# Fitting a minibinder to a CoA-binding domain-containing protein

The starting design is a 64-residue minibinder that lays two helices against a CoA-binding domain-containing protein from an Erysipelotrichaceae bacterium.

Target sequence: MNNPLTILKDSQTFAVLGVNQDFDSYANKILRKLREKHKVAFPVNPKYTSLFNEIIYERLENTPTVPEVVVFVVNPTIGIQYLQTIKDLGIKTIWLQPGTISDELLAKAKELDLEAIDACVLVVSQYL

Starting design: MKKLSREEKQARHKEAMLKQRAENKALEKKLAEKGIPLSKDLKEWLESKEAFYKALEKFFGWGQ

Folding the sequences together gives this model.
């Protein structure tokens, strides 16, 4: 298992699940932090097509390039529904923010041979 | 929408991105001309979007 800092250093493209209309939500802060660190970070949420005059990708399949890492900032009941799509797209790494993990989600991620990172982007990115 | 290739999807997203980037710059200019300051949140979001556009251009080689 690669450590979280190595993942952030080596990956260029990210999807952030859970961006929303609360400017100061953790998902929105993570999106802005990744972009501050010069990453290509795509906001994904099926509830929206636009927030703050920016296109929001309703589906993970709609991003202009397949992201290398999917950052989960959604509850695990919602998050588990993404895992098959992530596998089908050939994405190998998921990043699980605090509060986004369940035993069922982790078991399915292991079944699908996905690498799960259990860390906080806002904390780890301080060392970039 | 019928089976667009990844390249066709990228071209459409690039076109939409360029339009949004221009609209954002026009909004900033209009507000400045009227003496209306950007709220803190709007300023942070516009900076985030500009950083995203720059990273996209570098990643895809756009604008070179």
């Amino acid at each position: 298992m690669n450590n979280p800092l190595t993942i952030l250093k080596d990956s260029q493209t990210f999807a952030v699940l859970g961006v929303n209309q609360d400017f100061d939500s953790y998902a929105n802060k993570i999106l802005r932090k990744l972009r501050e660190k010069h990453k290509v970070a795509f906001p994904v949420n099926p509830k929206y097509t636009s927030l703050f005059n920016e296109i929001i990708y309703e589906r993970l399949e709609n991003t202009p390039t397949v992201p290398e890492v999917v950052v989960f900032v959604v509850n695990p009941t919602i998050g588990i529904q993404y895992l098959q799509t992530i596998k089908d797209l050939g994405i190998k790494t998921i990043w699980l923010q605090p509060g986004t993990i369940s035993d069922e989600l982790l078991a399915k991620a292991k079944e699908l041979d996905l690498e799960a990172i259990d860390a906080c982007v806002l904390v780890v990115s301080q060392y970039l | 929408m019928k089976k667009l290739s990844r390249e066709e999807k990228q071209a459409r997203h690039k076109e939409a991105m360029l339009k949004q980037r221009a609209e954002n710059k026009a909004l900033e200019k209009k507000l400045a001309e009227k003496g209306i300051p950007l709220s803190k949140d709007l300023k942070e979001w516009l900076e985030s979007k500009e950083a995203f556009y720059k990273a996209l251009e570098k990643f895809f080689g756009w604008g070179q």

The binder's first helix follows a target loop, where Arg6 and Gln10 hydrogen-bond to the backbone of target Thr63 and Pro64, respectively. The second helix runs from target Phe23, past target Arg32 and Arg35, to a largely nonpolar patch around target Val40, Phe42 and Pro64.

Every structure and every effect on binding here is a computational prediction, not a measurement. Each variant is made from the best design so far, called the working design. Residues belong to the binder unless marked as the target's.

## The first helix and the target's loops

Problem: Would Q10N strengthen the binder's grip on the target?

Solution: No, it is predicted to weaken the grip, and Gln10 stays. Glutamine rests against target Pro64 and hydrogen-bonds to its backbone. Asparagine has the same amide on a shorter side chain and may fall short, although the variant cannot be placed reliably enough to tell.

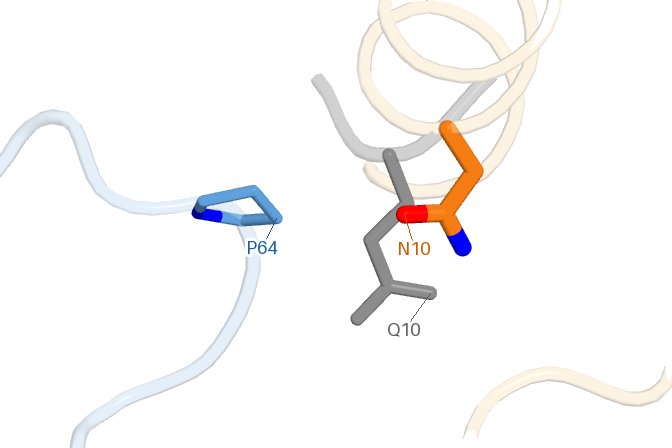
Q10N beside target Pro64, with the old side chain in gray, the new one in orange and the target in blue. Only one of the repeated predictions is pictured each time, with dashes for its possible hydrogen bonds; the text follows the consensus of the predictions, so the two can differ.

Problem: If Q20N and K40D were made, would binding suffer?

Solution: No, it is predicted to hold steady, and the working design is unchanged. Position 20 trades contact with target Ile55 for a hydrogen bond to the backbone of target Asn53, while position 40, on the second helix, has no lasting contact either way. His13 and Glu23 also gain hydrogen bonds, with no evident net benefit.

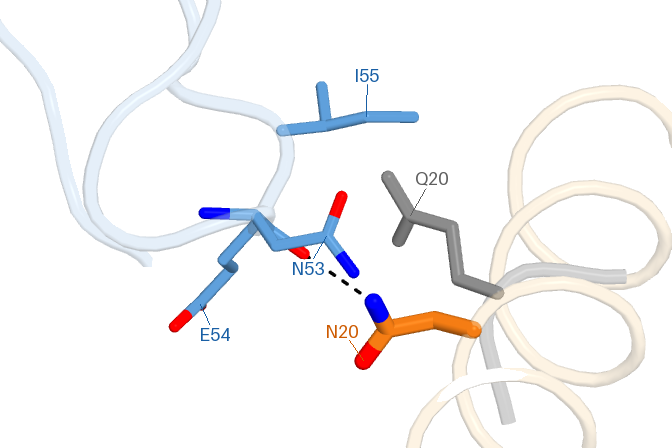
Q20N with target Asn53, Glu54 and Ile55.

Problem: Which direction does affinity move with H13R and E44Y?

Solution: Downward, by prediction, so neither is kept. His13 lies against target Tyr57 and Pro64, and Glu44, on the second helix, touches target Phe23. A long, charged arginine may fit poorly where a compact ring sat, but the variant's placement is uncertain and either mutation could be responsible.

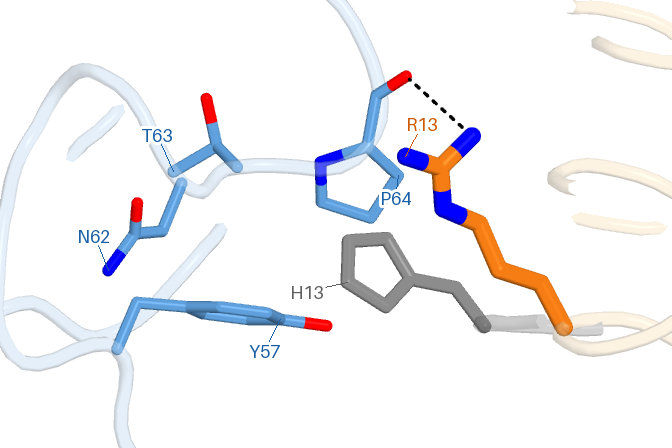
H13R with target Tyr57, Asn62, Thr63 and Pro64.

## Along the second helix

Problem: How does a variant with E44K and A51P compare with the working design?

Solution: It probably underperforms by a wide margin and is dropped. Glu44 and Ala51 touch target Phe23 and Arg35, respectively, and no dependable arrangement emerges for their replacements. Proline lacks the backbone hydrogen that a helix needs, and lysine may be repelled by nearby target Arg32.

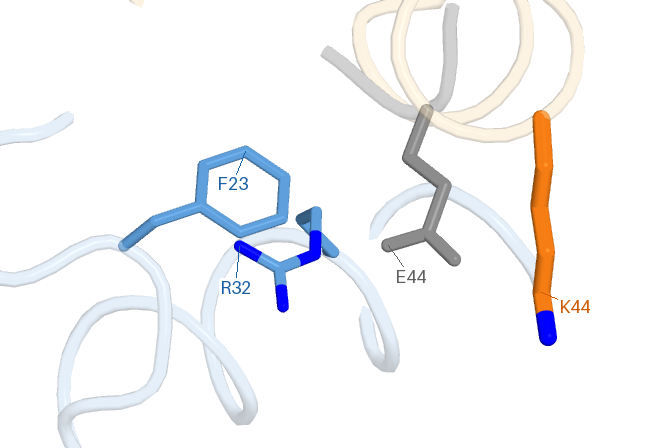
E44K near target Phe23 and Arg32, with the variant superimposed on the earlier design's pose.

Problem: Would D41F tighten the binder's hold?

Solution: No, predicted binding stays roughly where it was, and the mutation is not adopted. Asp41 touches target Phe23, and phenylalanine keeps that contact while also reaching target Phe52. Extra aromatic contact here apparently adds little.

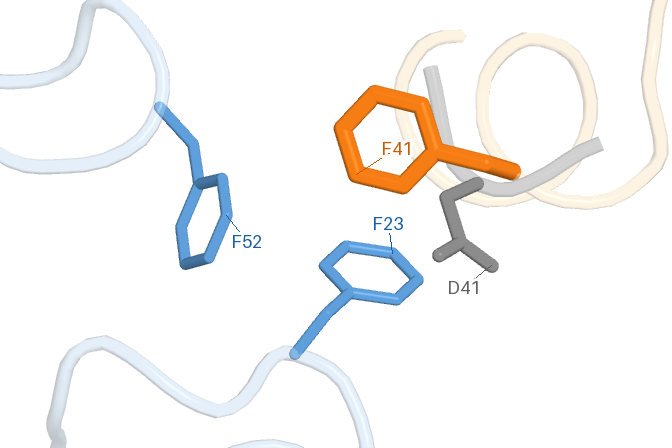
D41F with target Phe23 and Phe52.

Problem: If L56P and F59P were made, would binding suffer?

Solution: Yes, it is predicted to suffer greatly, and both are discarded. Leu56 covers target Val40 and Phe42, while Phe59 sits among target Gln12, Thr13, Val40 and Thr65. The variant has no reliable placement, plausibly because the prolines both remove nonpolar bulk and distort the helix.

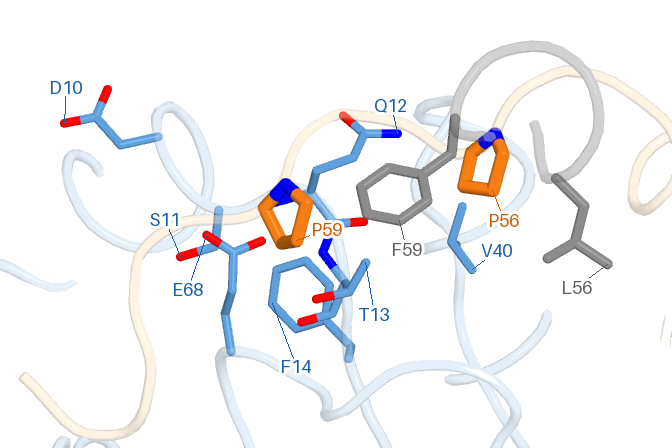
L56P and F59P overlaid on the earlier design's pose, near target residues including Gln12, Thr13 and Val40.

Problem: Which way does affinity move with Q20N and D41K?

Solution: Upward, by prediction, and both enter the working design. Asn20 again exchanges target Ile55 for the backbone of target Asn53, and His13 gains a hydrogen bond to target Tyr57. Lys41 keeps the contact with target Phe23 and puts a positive charge near target Asp24, where it can form a salt bridge. Since Q20N was earlier part of a neutral pair, the charge reversal is the likelier cause, though it is not tested alone.

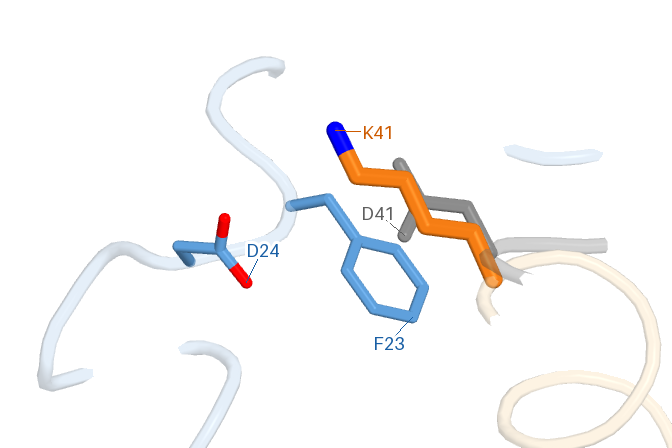
D41K with target Phe23 and Asp24.

Problem: How do L31Y and F52Y affect the binder relative to the working design?

Solution: The variant probably outperforms it and takes its place. Position 31, on the first helix, stays out of steady contact. Tyr52 keeps the old ring's contacts with target Arg35 and Phe42 but shifts from target Val40 and Ala41 to target Glu54, a polar neighbor that may suit its hydroxyl. Trp45 gains contact with target Leu31 and Leu51, while Arg6 and Asn20 lose hydrogen bonds to the target's backbone. The credit cannot be divided between the mutations.

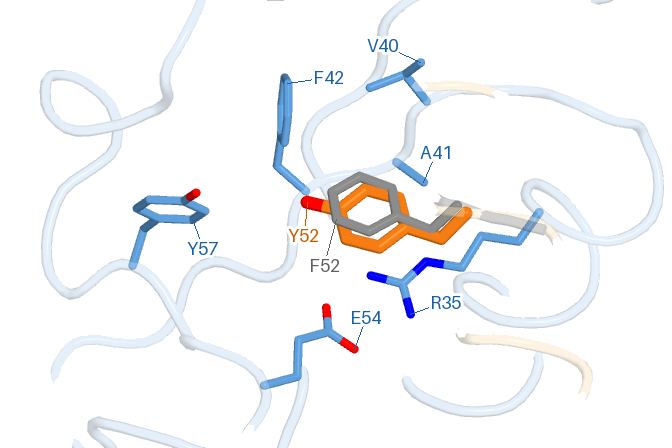
F52Y with target Arg35, Val40, Ala41, Phe42, Glu54 and Tyr57.

## The charged borders and the area around target Phe23

Problem: Would K41Y and K49L strengthen the grip?

Solution: No, the modelled grip weakens, so both lysines stay. Tyr41 still touches target Phe23 but replaces the salt bridge to target Asp24 with a hydrogen bond. Leu49 rests against target Glu54 and cannot make lysine's hydrogen bond to the backbone of target Phe52. These losses seem to outweigh the hydrogen bonds gained along the first helix.

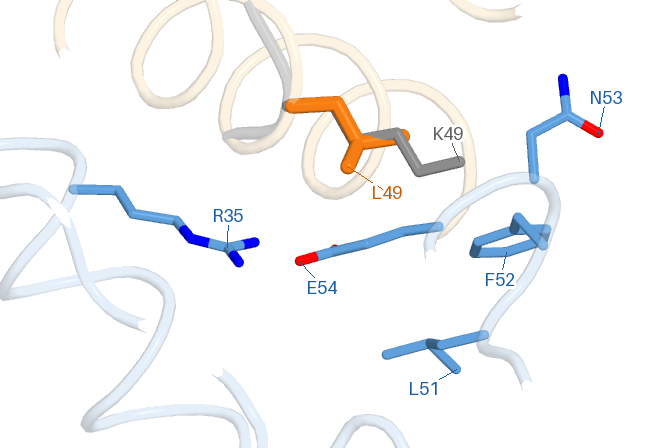
K49L with target Arg35, Leu51, Phe52, Asn53 and Glu54.

Problem: If K9R and S48A were made, would binding suffer?

Solution: Yes, it is expected to suffer, and the variant is set aside. Unlike Lys9 in this design, Arg9 engages the target, bonding to the backbone of target Glu61 and touching target Asn62. Ala48 lies against target Arg32 as serine did. Nearby, Lys49, Ala51 and Tyr52 lose or swap contacts, but these shifts do not clearly explain the decline.

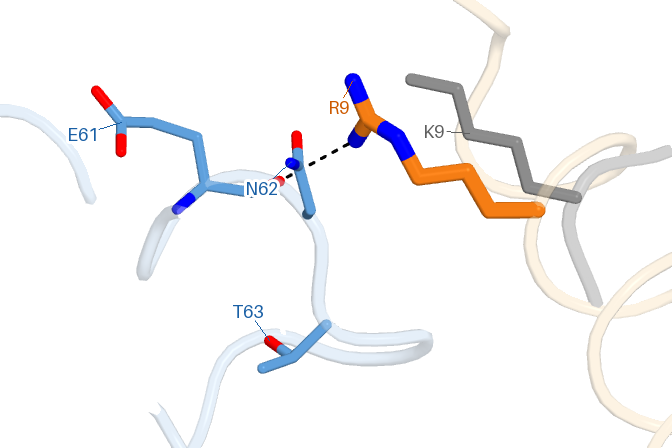
K9R with target Glu61, Asn62 and Thr63.

Problem: Which direction does affinity take with R6K and K41D?

Solution: Steeply downward, by prediction, and neither is retained. Arg6 only grazes target Pro64, and Lys6 has no lasting contact. Asp41 still meets target Phe23 but gives up the salt bridge, placing a negative charge near target Asp24. That looks like the larger cost, although position 6 may contribute.

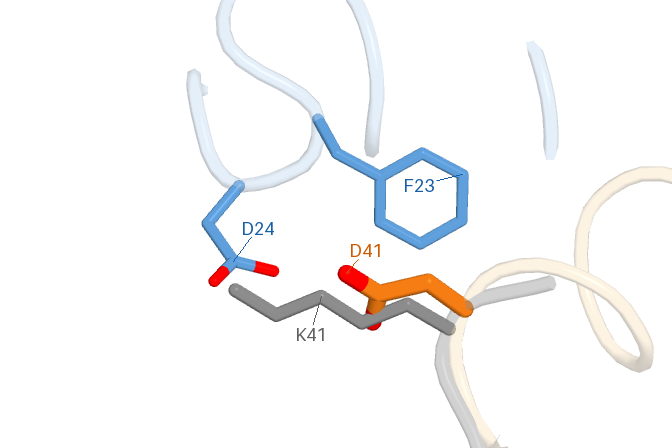
K41D with target Phe23 and Asp24.

Problem: How does a variant with K41S and L42M measure up to the working design?

Solution: It probably underperforms and is left behind. Ser41 touches target Phe23 but cannot form a salt bridge with target Asp24, and Met42 loses leucine's contact with target Phe52. Tyrosine, aspartate and serine have each replaced Lys41 in a poorer variant, which suggests that its charge matters, though each came with another mutation.

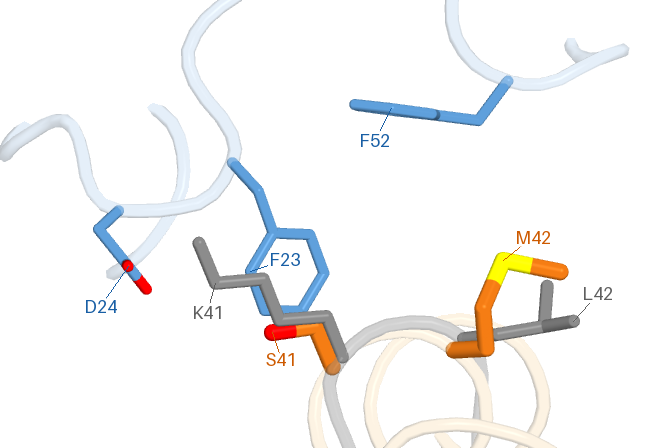
K41S and L42M with target Phe23, Asp24 and Phe52.

Problem: Would W45L strengthen the binder's hold?

Solution: Yes, it strengthens predicted binding and joins the working design. Trp45 spreads across target Phe23, Leu31, Arg32, Leu51 and Phe52, whereas leucine touches just the phenylalanines. Glu23 and Lys49 gain hydrogen bonds to target Asn53. The smaller nonpolar side chain may let the helices settle more comfortably, so broader contact need not mean a better fit.

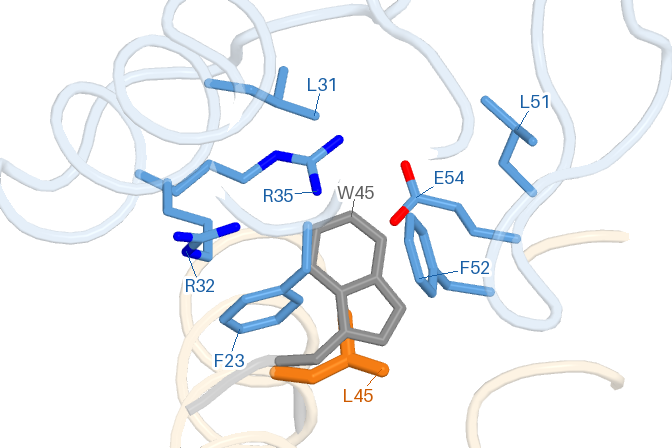
W45L among target residues including Phe23, Leu31, Arg32, Leu51 and Phe52.

Problem: If K9R and K54E were made, would binding suffer?

Solution: No, it is actually predicted to improve, and both are carried forward. Position 9 exchanges the hydrogen bond that lysine now makes to the backbone of target Glu61 for contact with target Asn62. Position 54 has no steady partner before or after, so the contacts leave the gain unexplained. K9R also appeared in a poorer variant, which cautions against crediting arginine alone.

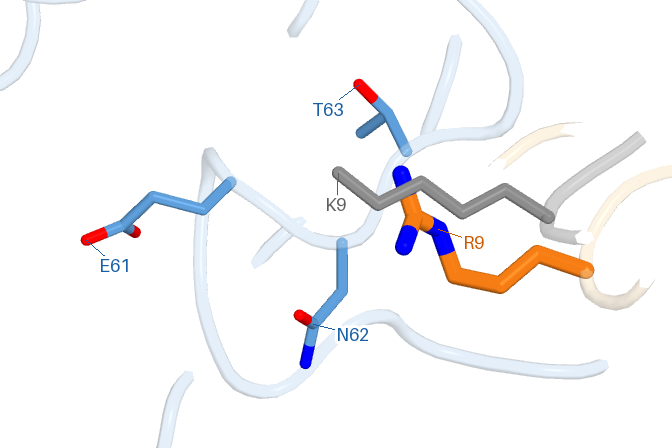
K9R beside target Glu61, Asn62 and Thr63.

## The nonpolar patch and the neighboring target helix

Problem: Which way does affinity move with E44M and F59Q?

Solution: Nowhere much, by prediction, so the working design stands. Met44 keeps contact with target Phe23 but loses glutamate's salt bridge to target Arg32. Gln59 merely brushes target Gln12, His38 and Val40, in the area where phenylalanine sat closely. New contacts from Ala51 to target Arg35 and from Trp62 to target Pro64 may compensate, but the tolerance is not well explained.

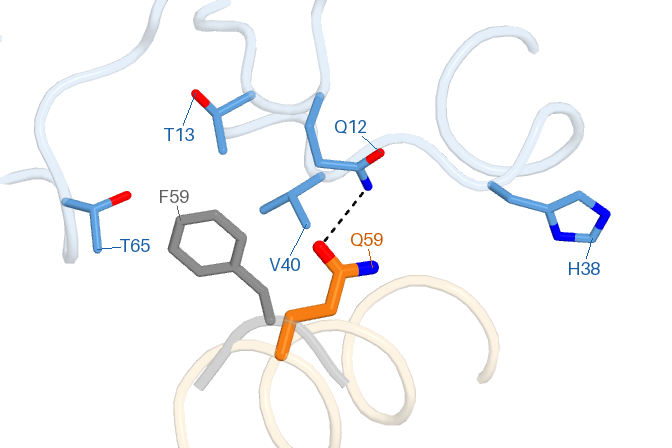
F59Q with target Gln12, Thr13, His38, Val40 and Thr65.

Problem: How does F60Q affect the binder compared with the working design?

Solution: The variant probably underperforms severely, and Phe60 stays. The ring presses against target Pro64 and Thr65, which glutamine hardly reaches. As the only mutation, it gives good grounds to infer that this spot needs a large nonpolar surface that a flexible amide cannot supply.

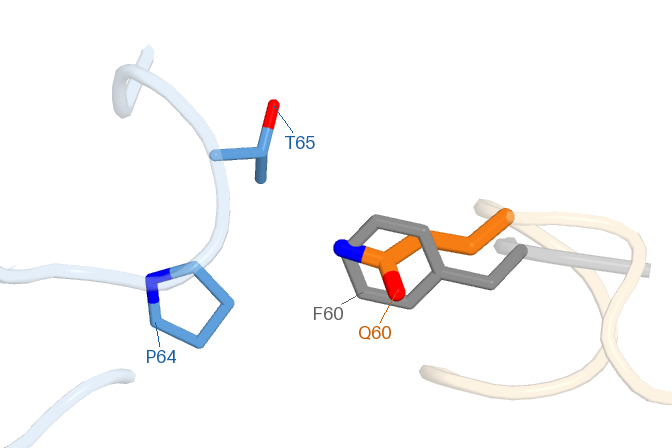
F60Q with target Pro64 and Thr65.

Problem: Would A16N and S48A strengthen the grip?

Solution: Yes, computed binding strengthens, and both are adopted. Position 16, on the first helix, still touches target Ile55, and position 48 still touches target Arg32. Arg9 gains hydrogen bonds to the backbone of target Asn62 and Thr63, which may help, although Lys3 now approaches the like-charged target Arg59. Alanine favors helices, but S48A was also in a poorer variant, so any benefit may depend on context.

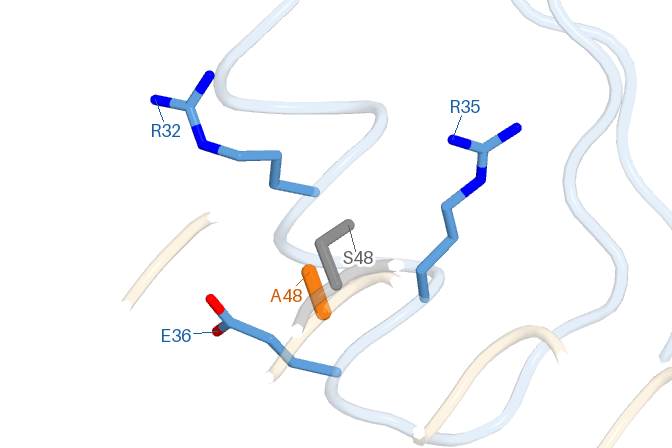
S48A with target Arg32, Arg35 and Glu36.

Problem: If E54Q and L56F were made, would binding suffer?

Solution: Yes, it is predicted to suffer badly, and neither is kept. In the working design, Glu54 now hydrogen-bonds to target His38, and Leu56 rests on target Val40. Phenylalanine may crowd that spot, or losing the charge at position 54 may matter, but the variant's position is too uncertain to decide.

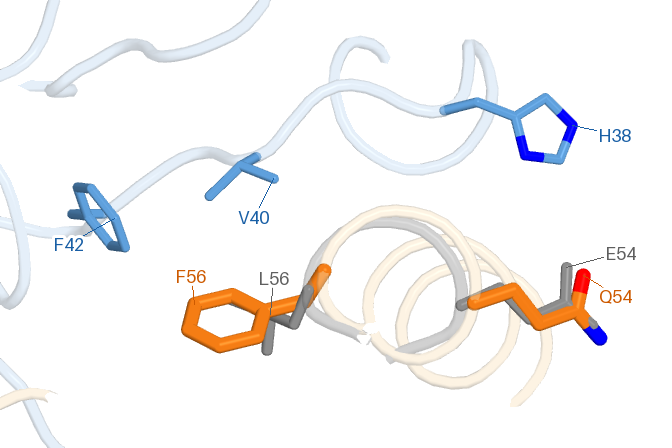
L56F and E54Q with target His38, Val40 and Phe42.

## The whole interface

The best design overall carries K9R, A16N, Q20N, L31Y, D41K, W45L, S48A, F52Y and K54E. It is predicted to bind far better than the starting design, and its interface is modelled with confidence.

Final design: MKKLSREERQARHKENMLKNRAENKALEKKYAEKGIPLSKKLKELLEAKEAYYEALEKFFGWGQ

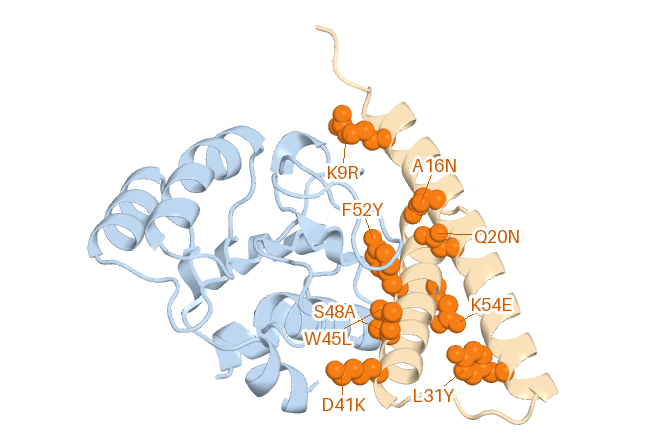
The final complex, with the target in pale blue, the binder in pale orange and side chains that differ from the start as orange spheres.

## What this target wants from a binder

The predictions favor nonpolar side chains over target Val40, Phe42, Pro64 and Thr65. Phe60 has the clearest support, with Leu56 beside it, while Phe59 appears more replaceable. At the other end of the second helix, they favor leucine over tryptophan at position 45, against target Phe23, and a positive lysine at position 41, paired with target Asp24. Between these ends, the best design places Tyr52 against target Arg35 and pairs Lys49 with target Glu54.

On the first helix, the predictions favor polar side chains that reach the target's loops: Gln10 at the backbone of target Pro64, with His13 alongside at target Tyr57. Arg9 and Asn20 add hydrogen bonds, though their separate value is unproven.

The predictions argue against prolines within the second helix, glutamine at position 60 and a shorter side chain at position 10. With less certainty, because the mutations came in pairs, they also argue against giving up the positive charge at position 41 or adding bulk at position 56.